The binder covers a mixed surface on a DUF1735 domain-containing protein from Chitinophaga: strands bearing aromatic and acidic side chains, a neighboring stretch of prolines and charged residues, and a hydrophobic segment near the N-terminus.

Target sequence: MKTWLYLPLLLLGFILPGCTKTTNEVVIPNQTILYELNPGDWKQDTNGMYYFVIPVPELKNVNQTDGVIVSLARYAPNSSEEPQNYELLPQVYNSQTYLVTHNAQAVEIDIKGQNGTASTPPATKVRVKIVLIPSVQ

The starting design, a helical minibinder of 94 residues: SFEEFLKELDEIVNKYRNDPKLREYYKKYLEVKKELQEVYKQMEEVIKKGESEENRELFQKYYERFQKILKRLHELYRILGGPYLEEEREKRNQ

The predicted pose of the binder on its target:
């Protein structure tokens, strides 16, 4: 094995924690990020659209290559029990569109109302699940 | 590079080091960053020793530890870096 190949792997350690492709390497699971938002955490822009920006520094060098799957689970009102149902985004829920964008710094969820940009945030706590899927070009 | 990576994070995190709501997270960030730098040095030293079965096992051990510490650093950054990313979103939408 050539030791010089480890230097590129050190750089990849910031972007792809867990997966290094070599002969006989162990399969490492995809990276999952869980982030919880109370109803009051959502921000509103000047057009009345609610949104939230989740920092995801893990995307720094893989934003262009890796897959990103975002889903959302809604807690029952006044419950701390872990929700069982995750809904893939983007979605339409209660006549509002939940849009997802990502760049090298973050995953953003935008909520648009049906007749324009004004919207309302989720009424209960939500758990956002972000799964990063390594991909080879 | 690793140094450029840490510099970029530090520039953002240091803007909020005096915020009393974030003080404990900032202290943990500094501790975790120090641990990450130490493991990174250990990985570099193993590479300098050359290829051997012993050194491949040692590198793998440090690499796994590096990944765990990096995950903790990212979790702290998600708390400390939010205000900056909010400001950047506002700039893009002007």
């Amino acid at each position: 094995m050539k030791t010089w190949l480890y230097l590129p792997l050190l750089l990849l350690g910031f972007i792809l924690p867990g997966c290094t492709k070599t002969t006989n390497e162990v399969v490492i699971p995809n990276q999952t990020i869980l982030y919880e938002l109370n109803p009051g955490d959502w921000k509103q822009d000047t057009n009345g659209m609610y949104y939230f920006v989740i920092p995801v520094p893990e995307l720094k060098n893989v934003n262009q290559t890796d897959g990103v799957i975002v889903s959302l689970a809604r807690y029952a009102p006044n419950s701390s029990e872990e929700p069982q149902n995750y809904e893939l985004l983007p979605q339409v829920y209660n006549s509002q569109t939940y849009l997802v964008t990502h760049n090298a710094q973050a995953v953003e969820i935008d909520i648009k109302g049906q007749n324009g940009t004004a919207s309302t945030p989720p009424a209960t706590k939500v758990r956002v699940k972000i799964v990063l899927i390594p991909s080879v070009q | 590079s690793f140094e450029e990576f840490l510099k970029e994070l530090d520039e953002i995190v240091n803007k909020y080091r005096n915020d009393p709501k974030l003080r404990e997270y900032y202290k943990k960030y500094l501790e975790v960053k120090k641990e990450l730098q130490e493991v990174y040095k250990q990985m570099e030293e193993v590479i300098k020793k050359g290829e051997s079965e012993e050194n491949r096992e040692l590198f793998q051990k440090y690499y796994e530890r590096f990944q765990k510490i990096l995950k903790r650093l990212h979790e702290l950054y998600r708390i400390l870096g939010g205000p900056y990313l909010e400001e950047e979103r506002e700039k893009r939408n002007q």

The binder's third helix supplies most of the starting interface. All structures and outcomes here are predictions from a structural model, plausible but untested by experiment.

## Variant 1: H74N

Binder His74, in helix 3, rests against target Pro57 and Glu58. The calculation is indifferent to H74N, so the start remains the running best. Asn74 touches the same residues in a shifted pose, suggesting that this packing does not require a ring.

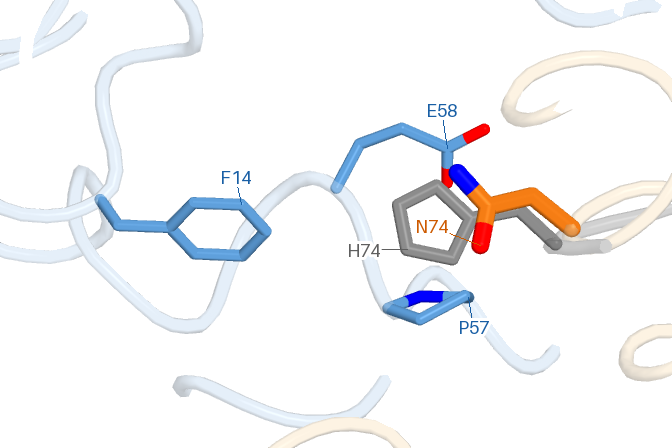
H74N beside target Phe14, Pro57 and Glu58, with the old side chain gray, the new one orange and target residues blue. The close-ups each come from a single predicted structure, whose polar contacts are dashed; only those that persist from model to model count as bonds in the text.

## Variant 2: L70R

L70R puts a charge in helix 3 where binder Leu70 meets target Phe14. The variant is a poorer predicted binder. It cannot be placed reliably on the target, perhaps because arginine is costly to bury against a hydrophobic segment.

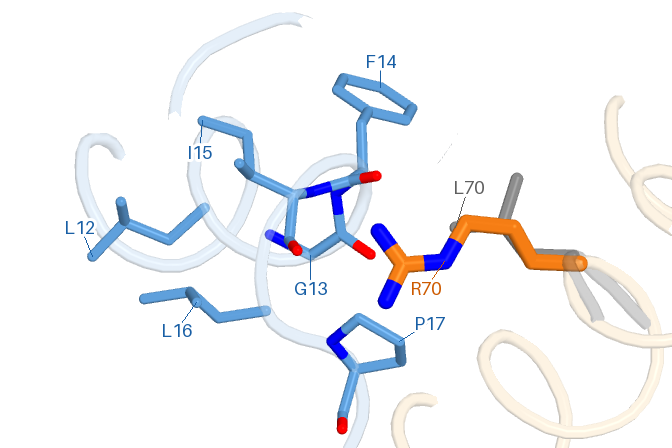
L70R laid onto the earlier pose, near target Leu12, Phe14, Ile15 and Leu16.

## Variant 3: E51L

Binder Glu51, in the loop before helix 3, only grazes target Lys2. E51L is strongly disfavored by the calculation. No dependable pose emerges, and so faint an original contact does not explain so large an effect.

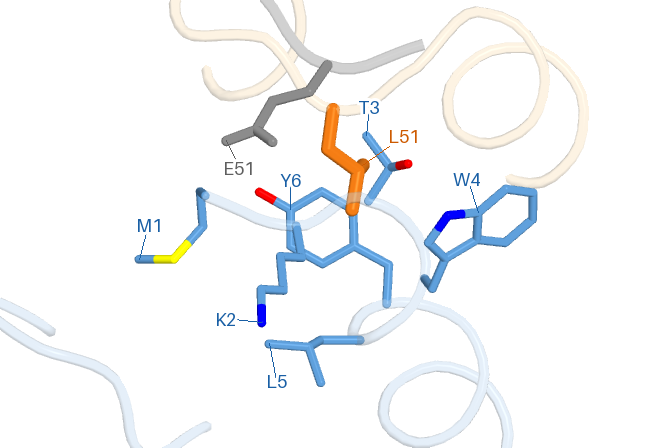
E51L superimposed on the earlier pose, near target Lys2, Thr3 and Trp4.

## Variant 4: R92M

R92M removes the charge from binder Arg92, which pairs with target Glu108 near the end of helix 3. Predicted binding is about unchanged, and the edit is not kept. Met92 finds no lasting partner, while a shift brings binder Leu85 against target Val53. Either the salt bridge adds little or the new packing may offset its loss.

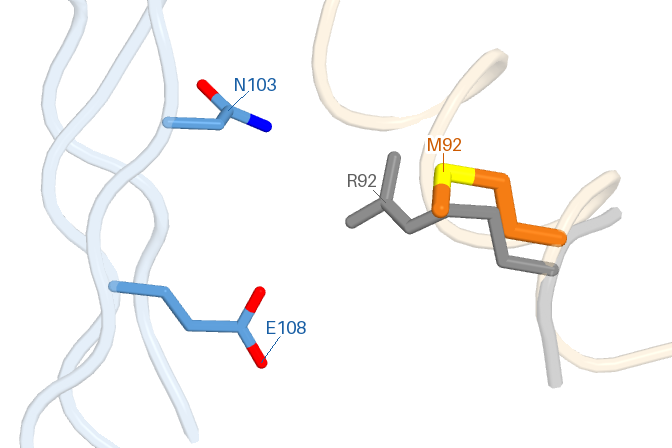
R92M with target Asn103 and Glu108.

## Variant 5: I47M and R78L

Binder Ile47, in helix 2, touches target Leu7. Binder Arg78, in helix 3, lies against target Ile33, Tyr35 and Pro55, hydrogen-bonds to the Pro55 backbone and forms a salt bridge with Glu58. Together, I47M and R78L are disfavored and leave the pose uncertain. Leucine cannot make arginine's polar bonds, a plausible cause, but either edit could contribute.

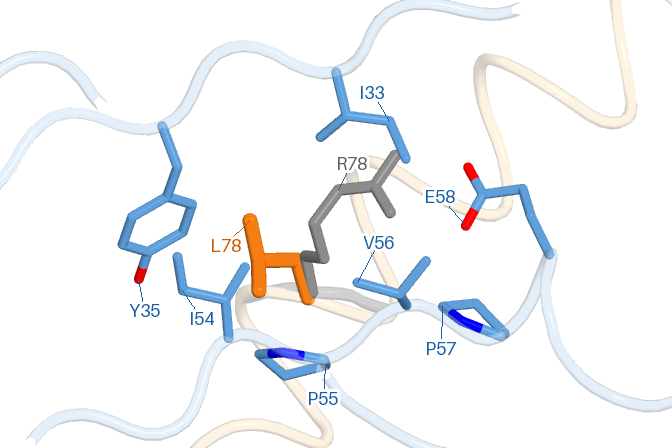
R78L laid onto the earlier pose, among target Ile33, Tyr35, Pro55 and Glu58.

## Variant 6: E86T

In helix 3, binder Glu86 leans on target Tyr51 and hydrogen-bonds to it. E86T gives a better predicted binder and becomes the running best. Thr86 keeps the packing, the pose adjusts, and binder Glu90 takes up hydrogen bonding to Tyr51. The shorter side chain may let this neighbor, a helical turn away, reach the tyrosine.

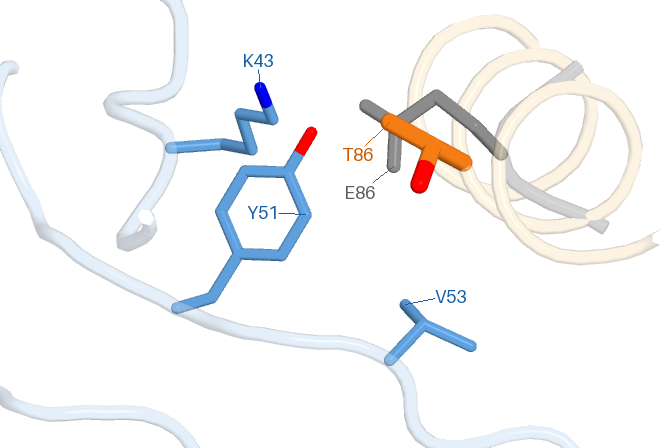
E86T with target Lys43, Tyr51 and Val53.

## Variant 7: E51T and L85I

In the running best, binder Glu51 hydrogen-bonds to the backbone of target Thr3, and binder Leu85, in helix 3, contacts target Pro55 and Gln105. Combining E51T with L85I yields a much poorer predicted binder, with no trustworthy pose. Shortening the loop side chain or adding a beta-branched residue to the helix could be responsible.

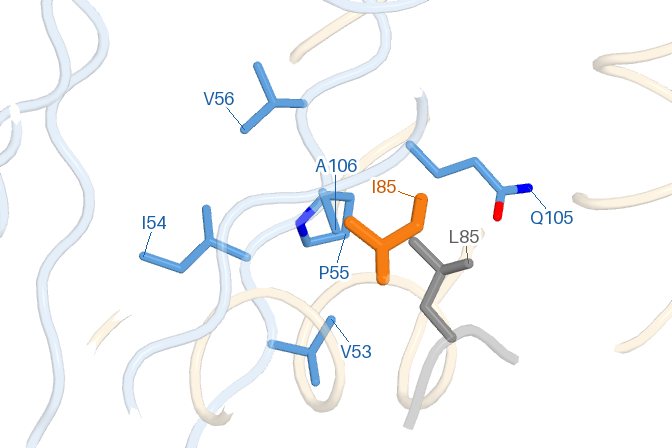
L85I overlaid on the earlier pose, near target Val53, Pro55 and Gln105.

## Variant 8: R89H

Binder Arg89, in helix 3, forms salt bridges with target Asp45, Glu108 and Asp110 and lies across Tyr51 and Val53. The calculation disfavors R89H. In a shifted pose, His89 touches Tyr51 and hydrogen-bonds to Glu108, but the salt bridges are gone. A short, mostly neutral side chain probably serves this acidic cluster less well.

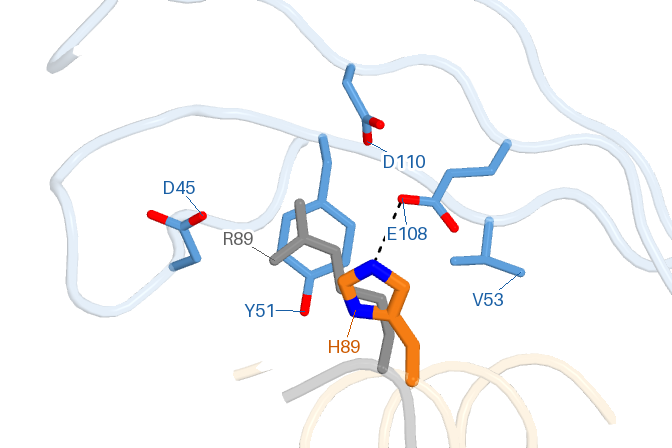
R89H with target Asp45, Tyr51, Glu108 and Asp110.

## Variant 9: E8W and R89H

E8W replaces binder Glu8, the helix 1 salt-bridge partner of target Lys60, while R89H again replaces the arginine at the acidic cluster. This is a poorer predicted binder than the running best. Trp8 meets target Pro57, Lys60 and Gln105, His89 contacts target Tyr51, Val53 and Glu108, and the binder shifts to gain packing on the target's N-terminal segment. The added contact apparently cannot make up for the lost charge pairs.

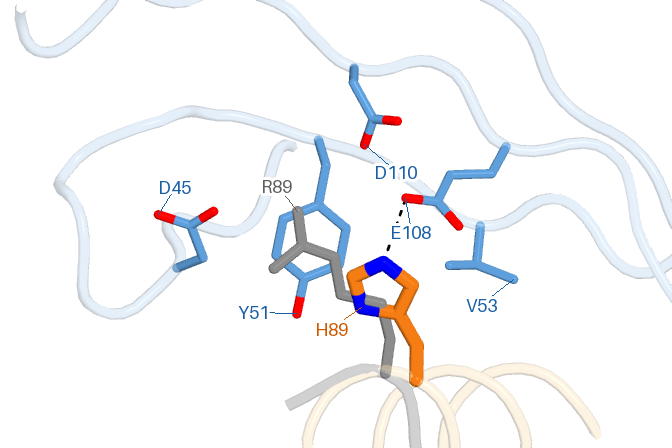
R89H among target Asp45, Tyr51, Val53, Glu108 and Asp110.

## Variant 10: L85Y

L85Y places an aromatic ring where binder Leu85 touches target Pro55 and Gln105. It is favored by the calculation and joins E86T in the running best. Tyr85 keeps those partners and adds target Val53, probably because a ring covers more of the strand. Elsewhere, binder Phe2 and Phe5 gain contact with target Phe14, and binder Tyr40 with target Leu11.

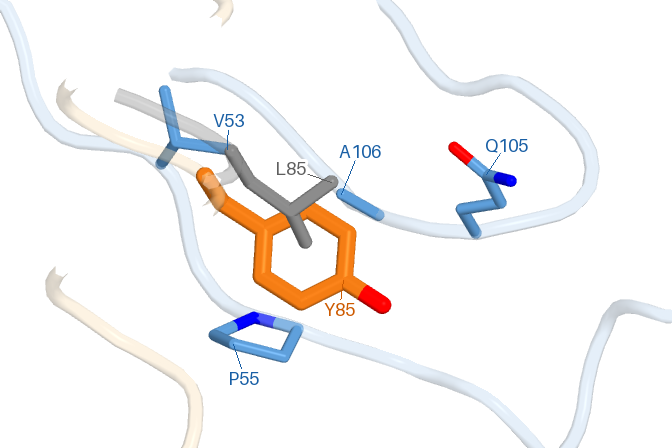
L85Y with target Val53, Pro55, Gln105 and Ala106.

## Variant 11: F5V and R78I

F5V shrinks binder Phe5, which reaches from helix 1 to target Phe14, and R78I replaces the arginine bonded to target Pro55 and Glu58. The pair is strongly disfavored. Val5 has no stable contact, and Ile78 sits against target Tyr35, Phe52, Ile54 and Pro55 without polar bonds. As the pose moves, binder His74 picks up the Pro55 backbone, but binder Phe2 and Tyr40 lose their packing. Losses at either edited site may matter.

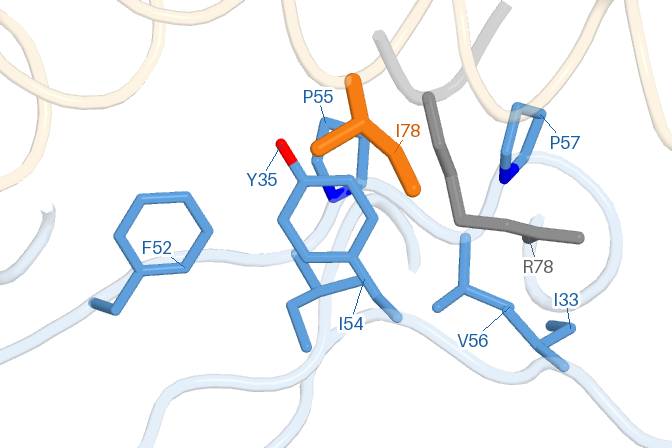
R78I with target Tyr35, Phe52, Ile54 and Pro55.

## Variant 12: F59N

Early in helix 3, binder Phe59 nestles against target Leu7 and Leu10. F59N makes a far poorer predicted binder, whose placement is unresolved. A small polar amide is probably a weak substitute for a ring among leucines.

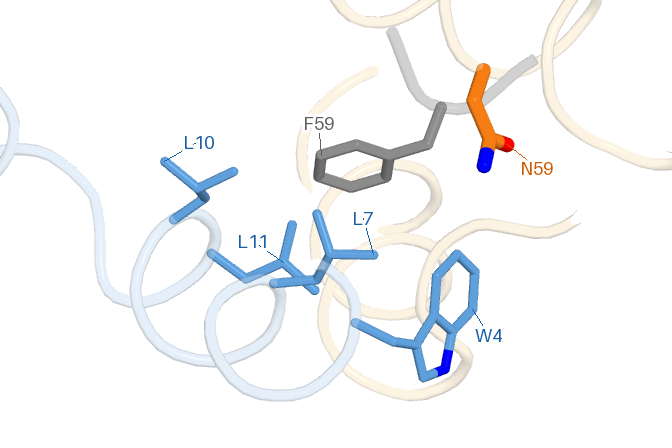
F59N laid onto the earlier pose, near target Trp4, Leu7, Leu10 and Leu11.

## Variant 13: F5Y and G82P

Binder Phe5 contacts target Phe14, while binder Gly82, in helix 3, just brushes target Pro55. F5Y and G82P together are favored, and both enter the running best.

In the new pose, Tyr5 touches target Leu12 and Lys60 and hydrogen-bonds to the Pro57 backbone, while Pro82 fits against target Phe52 and Pro55. Binder Arg78 adds a backbone hydrogen bond to target Tyr35, although some contacts lapse, including that of binder Leu70 with target Phe14. Both the hydroxyl and the proline ring may help, but their shares cannot be separated.

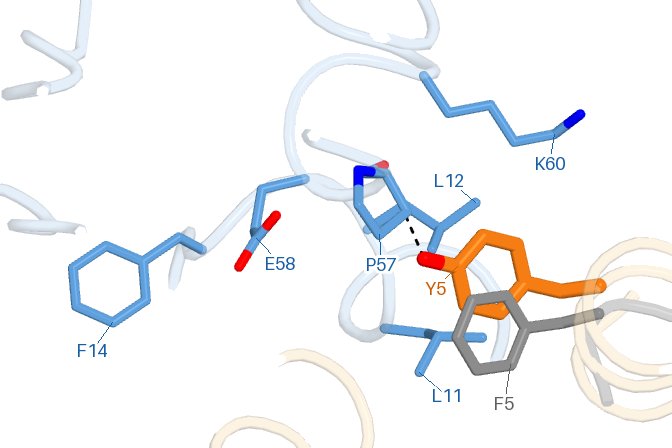
F5Y with target Leu12, Phe14, Pro57 and Lys60.

## Variant 14: H74K

Binder His74 now hydrogen-bonds to target Glu58 as well as resting on it and Pro57. The calculation strongly disfavors H74K. Lys74 retains the packing but forms neither a hydrogen bond nor a salt bridge, and binder Tyr5 loses its hold on target Pro57 and Lys60. Since asparagine is tolerated in the starting design, the trouble may be lysine's length or charge.

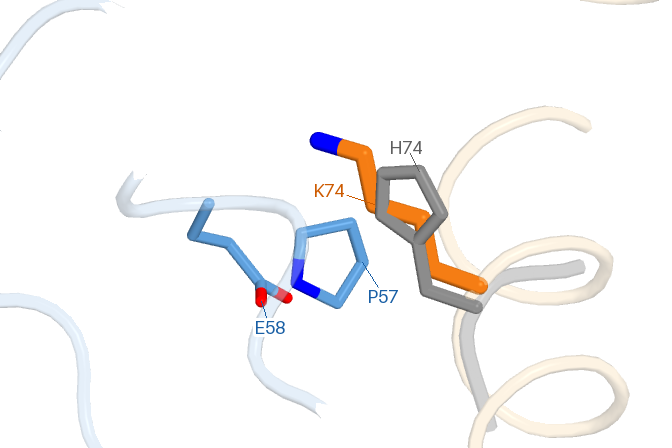
H74K with target Pro57 and Glu58.

## Variant 15: G81F

G81F adds a bulky ring at binder Gly81, a helix 3 residue that scarcely reaches target Pro55. The result is a much poorer predicted binder. Phe81 still only skims Pro55, the pose shifts, and binder Glu51 loses contact with target Trp4. The ring may disturb the helix beside binder Pro82, though the contacts offer no clear explanation.

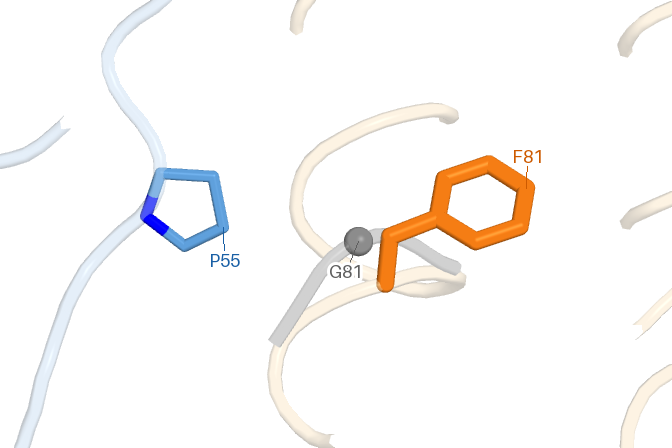
G81F beside target Pro55.

## Variant 16: R78L

Here R78L comes alone, replacing the binder arginine that spans target Ile33, Tyr35 and Ile54 and bonds to Pro55 and Glu58. It is heavily disfavored. Leu78 preserves most of the packing and the backbone bond to Tyr35, but loses the Pro55 hydrogen bond and Glu58 salt bridge. Binder Tyr5 and His74 also lose contacts as the pose moves, suggesting that arginine's charged tip anchors this region.

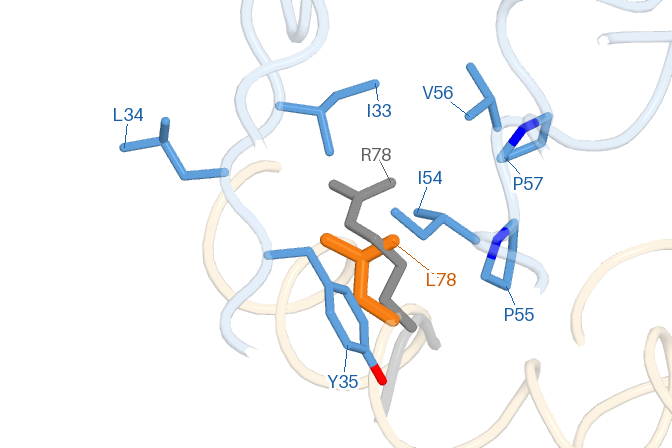
R78L with target Ile33, Tyr35, Ile54 and Pro55.

## Variant 17: I47V and E90S

Binder Ile47 lies against target Trp4 and Leu7, and binder Glu90 touches and hydrogen-bonds to target Tyr51. Shortening both, with I47V and E90S, gives a far poorer predicted binder that has no reliable pose. Either side chain may now fall short of its partners.

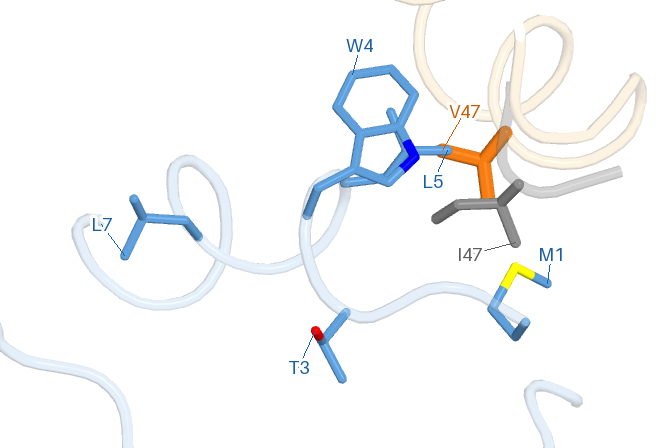
I47V with target Trp4, Leu5 and Leu7.

## Variant 18: E8R

E8R reverses the charge of binder Glu8, which pairs with target Lys60. The calculation strongly disfavors it, and the running best stands. The pose is uncertain, but trading attraction for repulsion beside the lysine is a likely cause.

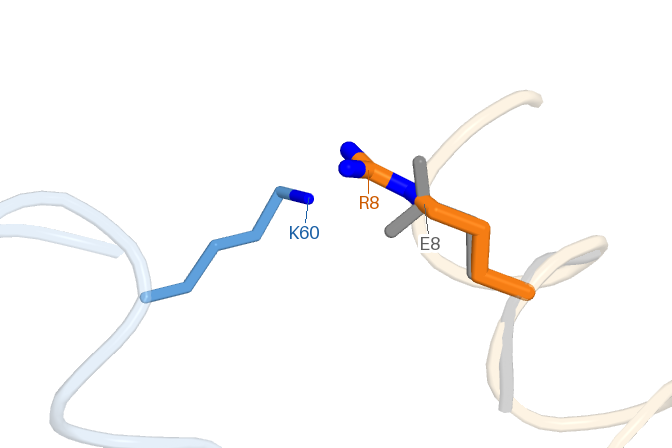
E8R superimposed on the earlier pose, beside target Lys60.

## The final design

The overall best carries F5Y, G82P, L85Y and E86T. It is a far better predicted binder than the start, and its interface is modelled with confidence.

Final sequence: SFEEYLKELDEIVNKYRNDPKLREYYKKYLEVKKELQEVYKQMEEVIKKGESEENRELFQKYYERFQKILKRLHELYRILGPPYYTEEREKRNQ

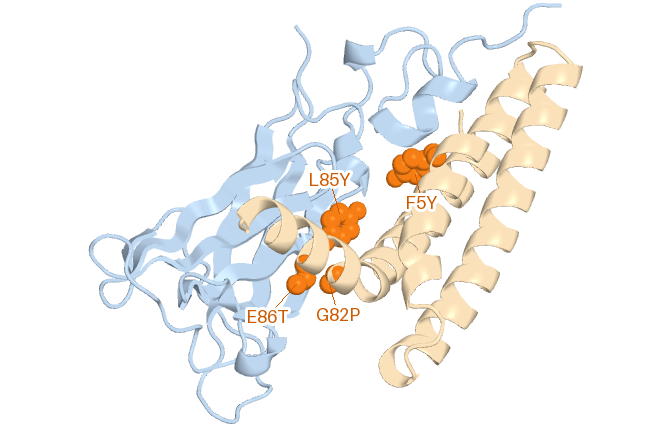
The final complex, with the target pale blue, the binder pale orange and side chains that differ from the start as orange spheres.

## What this target wants

The predictions favor a binder helix anchored by arginines: Arg78 reaching the target's Pro55 backbone and Glu58, and Arg89 facing its Asp45, Glu108 and Asp110. Between them, they favor an aromatic binder Tyr85 over target Val53 and Pro55, and a small Thr86 that shares target Tyr51 with binder Glu90. Binder Tyr5 and Pro82 are supported as a pair. Elsewhere, the preference is for an acidic residue at binder position 8 opposite target Lys60, a compact polar one at 74, and a hydrophobic ring at 59 against the target's N-terminal leucines.

The calculation argues against giving up the anchoring arginines, even for side chains that keep much of their packing. It also disfavors positive charge at binder positions 8, 70 and 74, bulk at 81 and leucine at 51. Binder Ile47 seems worth keeping, although it is only ever changed alongside another residue, while binder Arg92 appears more tolerant of replacement.